The target is the bacterial molecular chaperone TorD: MSNDLTQTALKRSDAYRLLAACFYEPEREMFIEENLCANLAGLMEALALPASAASCRWMGEGLQKNSQEELLQEYSALFLGPFVIPAQPFGSVYLEKDKVLMGDSTMEVKKIYGQNGVQHDVPGPPDHIAIELEFMSLLESRIAQALSETKQEELAGLFATRAYFFNKFLASWAPQLGKAIIGHAALPFYFGLGECLNDFIDSEKQRLAATEPLPAP

The starting binder is a nanobody, numbered sequentially along its chain: QWQLVESGGGLVQAGGSLRLSCTASGRRSILDYYGWYRQTAGNEREWVAFISVIALKSYADSVKGRFTISRDNAKNTVYLQMNSLKPEDTAVYYCAREGFDPDQGTSILYWGQGTPVTVSS

In silico complex, binder last:
Amino acid sequence: MSNDLTQTALKRSDAYRLLAACFYEPEREMFIEENLCANLAGLMEALALPASAASCRWMGEGLQKNSQEELLQEYSALFLGPFVIPAQPFGSVYLEKDKVLMGDSTMEVKKIYGQNGVQHDVPGPPDHIAIELEFMSLLESRIAQALSETKQEELAGLFATRAYFFNKFLASWAPQLGKAIIGHAALPFYFGLGECLNDFIDSEKQRLAATEPLPAP
Amino acid sequence: QWQLVESGGGLVQAGGSLRLSCTASGRRSILDYYGWYRQTAGNEREWVAFISVIALKSYADSVKGRFTISRDNAKNTVYLQMNSLKPEDTAVYYCAREGFDPDQGTSILYWGQGTPVTVSS
């Protein structure tokens, strides 16, 4: 039982970090050589998420069909500009009433990272989708460690932090990002990514709904 | 098959500094997550520091503020700058890299050989 919970937490940690990698600037050859889409599909299957797995396989077909240049063009069009950015990959754009970067929600996200021993001291806002997904991956990895070592107090704190961060931040805006990607993507890699993000986040909402939210730090 | 090679260990007086290096053979991977661990005789390896592909960093409480992890992707190398060293920091320091193992369907750690650090009082 605890070994099964540990293995599931490790698979969730990997699912979050591979999903985060899909939001990096695309490197088609590396994505193919690393089996990014196939490995993510396998993780989604292991987590009983067949819709997510199907979207990941579609993404993999897209990597075979489309060139590096086509992927970079769509990445730029979706996430960078130059004019309207249809799928801005930063939480504050969706959570703040004035839709700006570096709002109060961004500062709270950075504070939560610091309270959990995580530093974001590189350029760019800390609430980028890839960074928030990596933070969830780190929390799941720590949960797996605490499960394997039977550290009940540490585990309770990790569960509370995970539920608070996920529900207040990542889950509150990532579905809107996924919807924007689906609505504007032309290539299977990015269309499938939007579908996978939404299906995975929806599943995580259901899993984490049974946990009481932590008070604000 | 790629390998991890640590260097930079040695003997240093308390209050001193050392810089450890970890070089991975082979090309950089999109999944290059690195950590530093340390081990004293008779004890399990203790996590020290972590750096993600996008340079998200974390540290154990015992080294926070004294140690800095960094990476140089052009050299495929990760560093641990250790300042204000204490005798309690004496250990064999190991570099670890995370990699996805498709046979297990999860990530696993790949370890270097270790580099000994001795901090004298």

All structures and outcomes here are computed predictions, untested by experiment.

Say we engineer E98Q and F100Y into the binder's CDR3. Is the prediction a gain, a loss, or no real change in binding? A gain. Binder E98 forms a salt bridge with target R17, which neutral Q98 exchanges for a hydrogen bond. Y100 keeps the phenylalanine's contacts with target D14, N39 and L43 and also reaches L18, which binder L31 lets go. A charge opposite R17 therefore seems dispensable, although neither replacement can be credited alone. This mutant becomes the current lead.

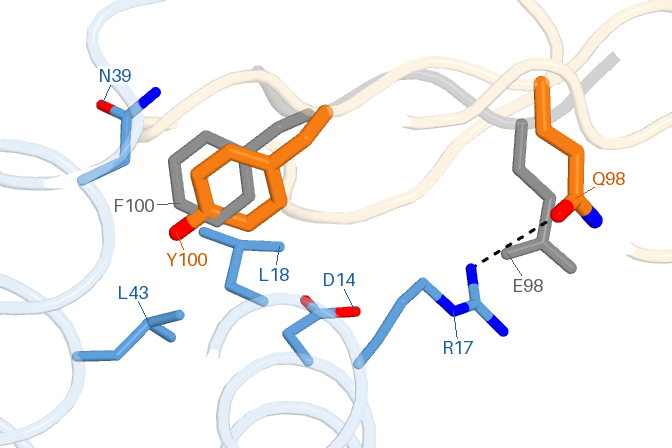
E98Q and F100Y, with old side chains in gray, new ones in orange, and target D14, R17, L18, N39 and L43 in blue. Only one of the repeated predictions is pictured each time, with dashes for its possible hydrogen bonds; the description keeps to bonds found in a majority of the models.

Does Y100Q make the binder bind the target better? No, predicted binding stays about the same. Glutamine still lies against target N39 and L43 but gives up D14 and L18, while binder L31 picks up target A21 and Y24. An aromatic ring appears optional here, perhaps because glutamine is long enough to cover part of the same patch. The current lead keeps Y100.

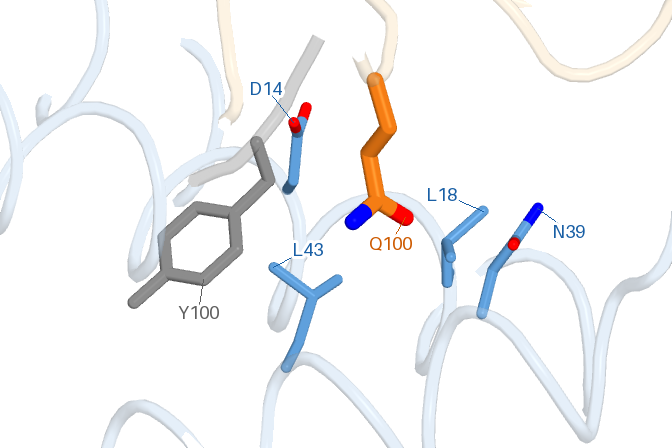
Y100Q near target D14, L18, N39 and L43, with the old binder laid onto the new pose.

Is I30S, in the binder's CDR1, favourable or unfavourable for predicted binding? Favourable. Isoleucine rests against target M30, F31, E34 and L36 and makes a backbone hydrogen bond to E34. Serine gives up that packing, keeps the backbone bond and adds a side-chain hydrogen bond to E34. Elsewhere, binder L56 gains contact with target I131. A small hydroxyl donor seems to suit the acidic E34 better than hydrophobic bulk does. I30S joins the current lead.

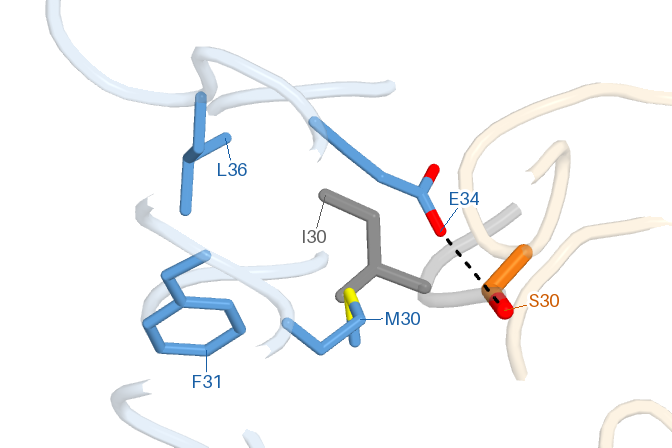
I30S beside target M30, F31, E34 and L36.

Is the binder expected to bind better with S30K and A55W? No, worse. Lysine keeps the backbone hydrogen bond to target E34 but loses the one from serine's hydroxyl, and despite its charge it forms no salt bridge. In CDR2, binder A55 touches target I131, whereas the much larger tryptophan lies against V122. Either the lost bond or the altered packing could be responsible, and neither replacement is kept.

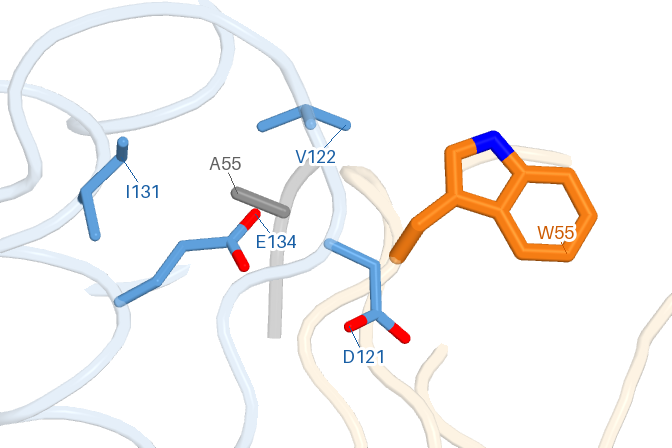
A55W among target D121, V122, I131 and E134.

Suppose we put S52H and V53K into CDR2. Does modelled binding rise, fall or hold steady? It falls a long way. Histidine hydrogen-bonds to target E134 as serine does, and also presses against it. Binder V53 only grazes E134, while lysine lies on target Y24. Meanwhile, binder I54 loses its packing against E134, and binder L31 its backbone hydrogen bond to target R17. The larger side chains may crowd the loop and unseat other contacts, though their separate shares are unknown. Both are dropped.

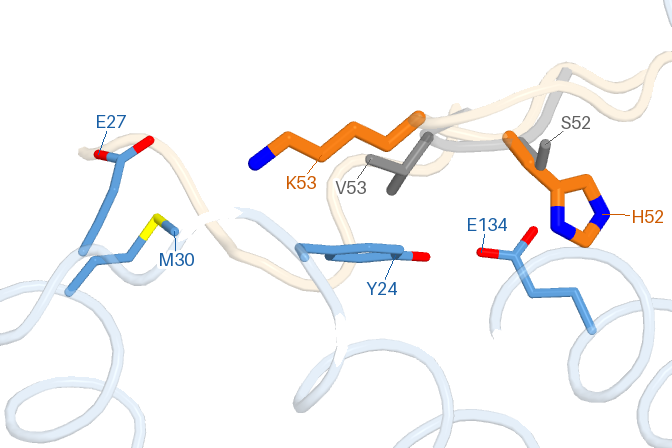
S52H and V53K near target Y24, E27, M30 and E134, with the old binder laid onto the new pose.

Does S107I, in CDR3, improve binding? No, the mutant is predicted to bind far worse. Serine has no stable contact in the current lead, whereas isoleucine touches target L10, K11 and D14. The added contacts do not explain so large a loss. One possibility is that a branched hydrophobic group shields the charged K11 and D14 from water without offering a polar partner. The binder keeps S107.

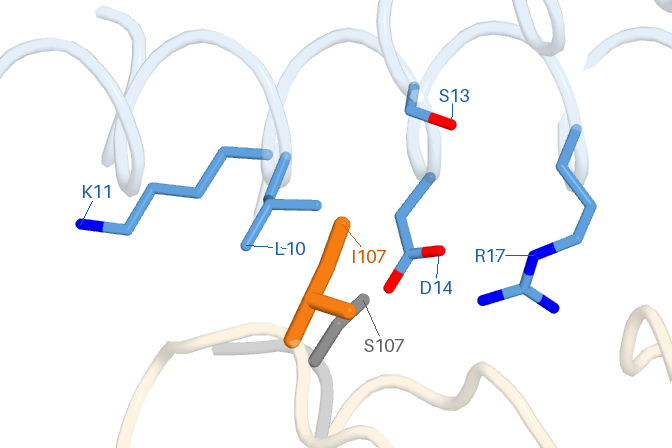
S107I beside target L10, K11, S13, D14 and R17.

State whether V53S is favourable or unfavourable for binding. Neither; it looks neutral in the prediction. Binder V53 just brushes target E134, and serine settles against target Y24 with no other contact changing. This CDR2 position seems to accept a small side chain whether polar or hydrophobic. The current lead is unchanged.

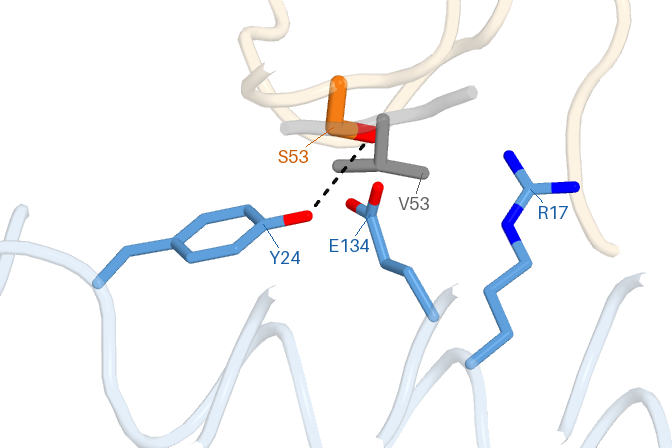
V53S with target R17, Y24 and E134.

Does the binder hold the target better with L31Y in CDR1? No, computed binding is worse. Leucine makes a backbone hydrogen bond to target R17 and nestles against L18, M30 and E34. Tyrosine retains all of these but M30, adds target A21 and L36, and hydrogen-bonds to the backbone of E34. The contacts alone do not account for the loss, though a flat, rigid ring may fit this surface less comfortably than leucine. L31 stays.

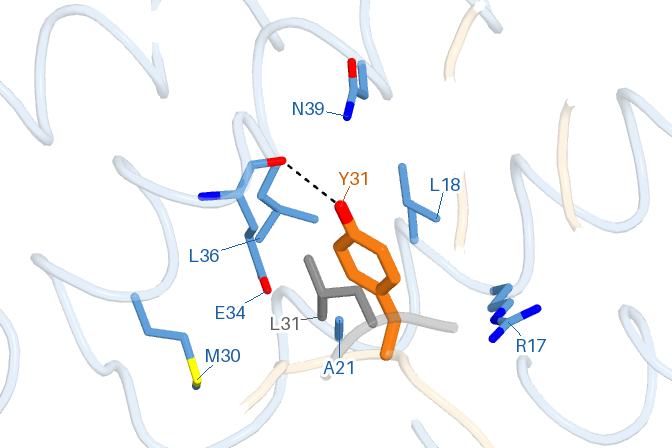
L31Y among target R17, L18, A21, M30, E34 and L36.

Say we introduce I54Y and L56F into CDR2. Should we expect a gain, a loss, or no real change in binding? A loss. Binder I54 contacts target Y24, A130 and E134, with a backbone hydrogen bond to E134, and tyrosine retains only Y24. At binder position 56, phenylalanine keeps target V118 and E134 but loses leucine's contacts with I131 and F135. Together, the rings seem to prevent the loop from seating closely against the target helix. Neither is carried forward.

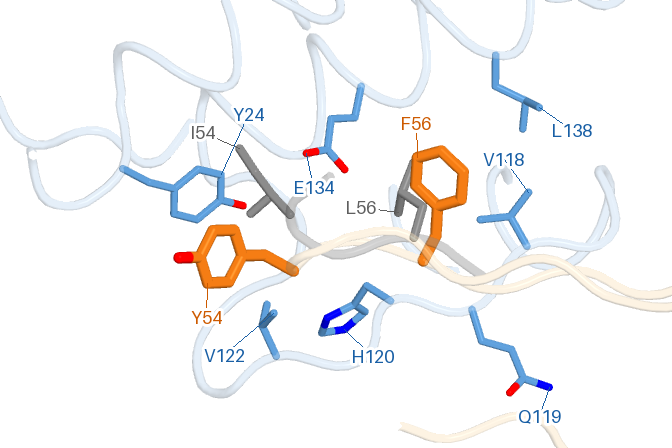
I54Y and L56F near target Y24, V118, H120, E134 and L138.

Do Y33L and A55H make the binder bind better? Yes, predicted binding goes up. In CDR1, leucine preserves tyrosine's contact with target R17 and adds L138, a natural hydrophobic partner. In CDR2, histidine gives up alanine's contact with target I131 and only skims D121 and V122. The binder's framework also engages further, with Y37 meeting target Q145 and both E44 and R45 meeting target K151, while binder L56 loses target E134 and F135. The smaller residue at 33 may let the binder settle differently, but neither replacement is tested alone. Both enter the current lead.

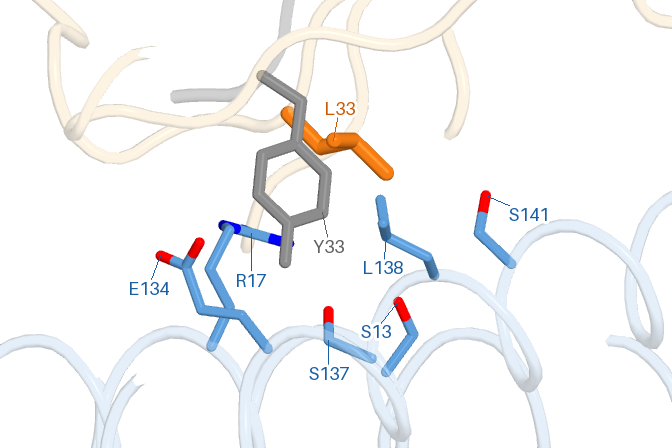
Y33L with target S13, R17, E134, S137, L138 and S141.

Is the pair R28K and S58A favourable or unfavourable for modelled binding? Neither; it looks neutral. In CDR1, binder R28 hardly reaches target E33 and E34, while lysine forms a salt bridge with E33 and leans on E34. In CDR2, alanine touches target V118 just as serine does. The new salt bridge may be too exposed to water to add much. The current lead stays as it is.

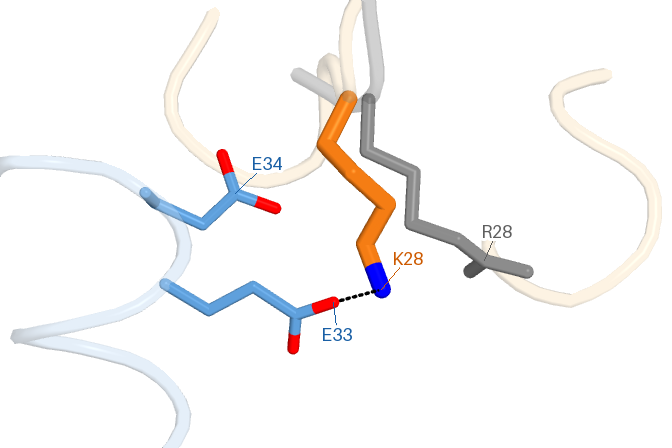
R28K opposite target E33 and E34.

Does the binder bind better with L33R and V53S? No, it is predicted to be far worse. Leucine lies against target R17 and L138. Arginine loses L138 and gains hydrogen bonds to target S13 and S137 and a salt bridge with E134, but brings its positive charge close to R17. Binder S52 loses its hydrogen bond to E134, binder Q98 loses its backbone bond to R17, and binder position 53 leaves target Y24. Since V53S alone is neutral in an earlier lead, arginine is the likelier cause, perhaps through repulsion and competition for E134. Neither replacement is kept.

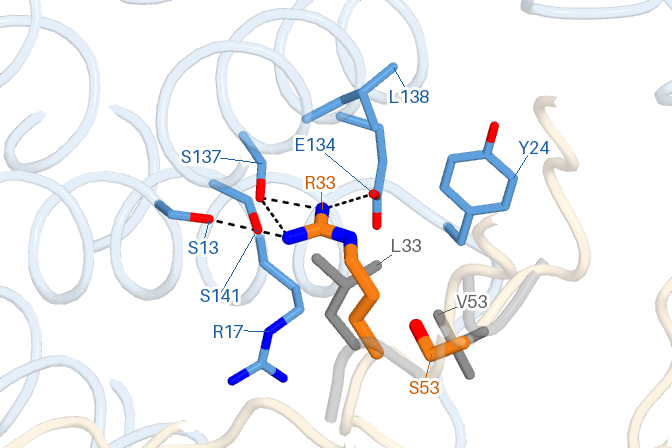
L33R and V53S among target S13, R17, Y24, E134, S137 and L138.

Suppose we make S58A by itself. Gain, loss, or no real change in computed binding? No real change. Either side chain at binder position 58 sits against target V118, suggesting that this contact has no need of the hydroxyl. The current lead retains serine.

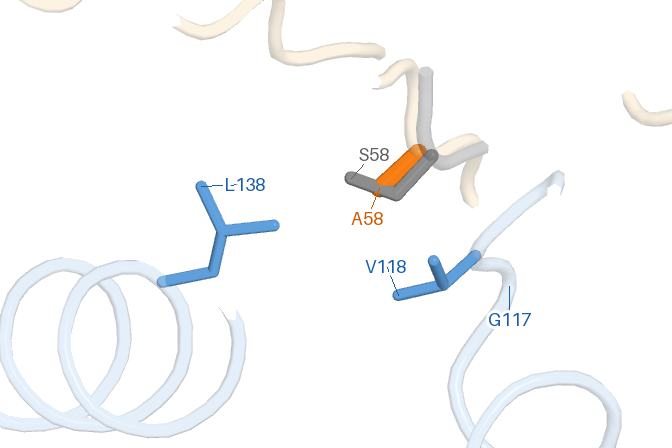
S58A beside target G117, V118 and L138.

Do R28K and P102L strengthen binding? No, it is expected to stay about the same. Lysine again makes the salt bridge with target E33 that arginine lacks. In CDR3, proline scarcely meets target N39, whereas leucine reaches N35 and A38. Binder K57 also gains a salt bridge with target D121. These may be peripheral contacts that only repay the cost of displacing water and ordering side chains. Neither replacement is adopted.

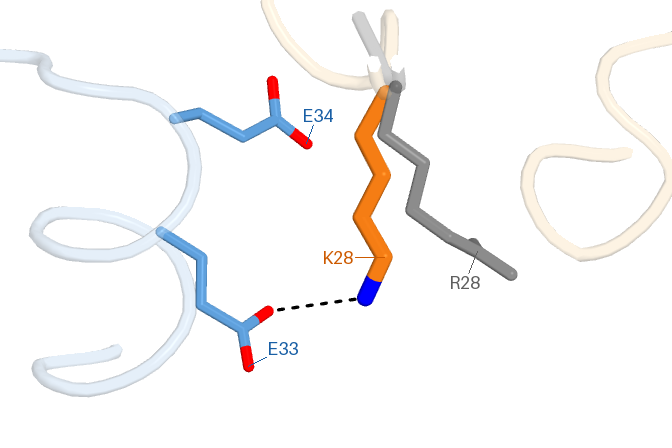
R28K with target E33 and E34.

State whether L56F with S58A is favourable or unfavourable for predicted binding. Neither; the pair looks neutral. Binder L56 touches only target V118 in the current lead, while phenylalanine also covers I131, E134, F135 and L138. Alanine keeps V118 and adds L138, but binder L33 loses L138, so the changes may offset each other. Tolerance of phenylalanine here points toward I54Y as the cause of the earlier loss, although the lead has changed since then. L56 and S58 remain.

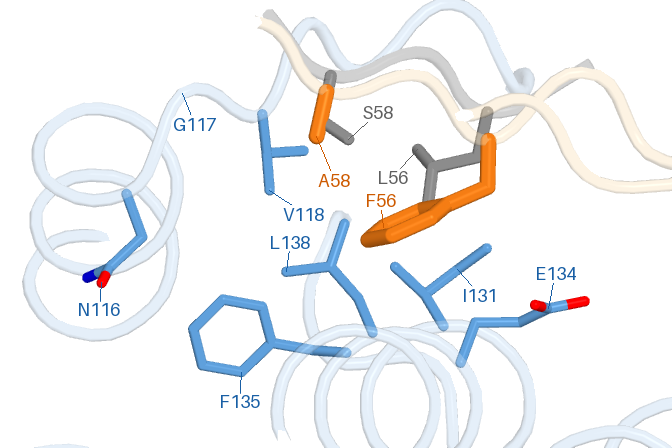
L56F and S58A near target V118, I131, E134, F135 and L138.

Does the binder bind the target better with R28Y and Y100S? No, modelled binding is worse. Tyrosine at binder position 28 stays as marginal as arginine, just brushing target E34. Binder Y100 rests on target N39, G42 and L43 and makes a backbone hydrogen bond to D14, whereas serine hardly reaches this patch. Binder S30 also loses its hydrogen bonds to E34, although its neighbour S29 gains one. Serine may be too short for a site that glutamine can serve, or R28Y may disturb CDR1. Both are discarded.

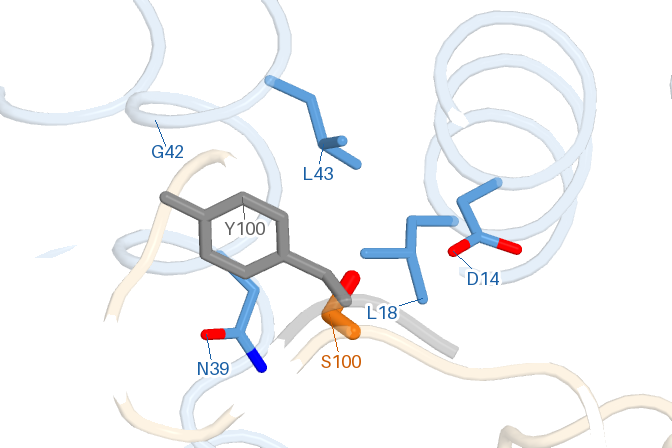
Y100S among target D14, L18, N39, G42 and L43.

The best design overall carries I30S, Y33L, A55H, E98Q and F100Y. It is predicted to bind far better than the starting nanobody, and its interface is modelled with confidence.

Its sequence is: QWQLVESGGGLVQAGGSLRLSCTASGRRSSLDLYGWYRQTAGNEREWVAFISVIHLKSYADSVKGRFTISRDNAKNTVYLQMNSLKPEDTAVYYCARQGYDPDQGTSILYWGQGTPVTVSS

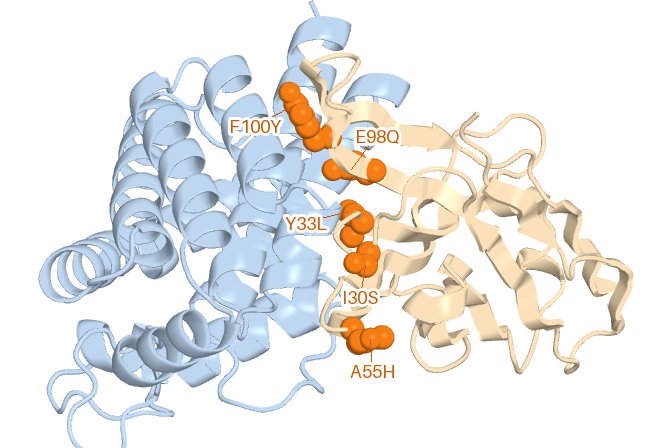
The final complex, with the target in pale blue, the binder in pale orange and side chains that differ from the start as orange spheres.

For this target, the predictions favour compact hydrophobic side chains and neutral hydrogen-bonding partners for its charged residues. In CDR1, that means serine at 30 facing target E34, leucine at 31 against target L18, M30 and L36, and leucine at 33 against target R17 and L138. In CDR2, they favour a small donor at 52 for target E134, isoleucine at 54 beside target Y24, and leucine or phenylalanine at 56 on target V118, while binder K57 and Y59 pair backbone to backbone with target Q119 and G117. In CDR3, they favour glutamine at 98, bonding to target S13, D14, R17 and S141, serine at 107 near target D14, and a side chain at 100 long enough to reach target N39 and L43. The binder's aromatic Y37, W47, F50 and W111 cover the target helix from L138 to Q145.

The predictions disfavour isoleucine at binder position 107 and tyrosine at 31. With less certainty, because these replacements come in pairs, they also disfavour arginine at 33, tyrosine at 54, and the combinations S52H with V53K, S30K with A55W, and R28Y with Y100S. Added salt bridges from binder positions 28 and 57 bring no clear predicted benefit, and a side chain that touches more of the target does not necessarily make a better design.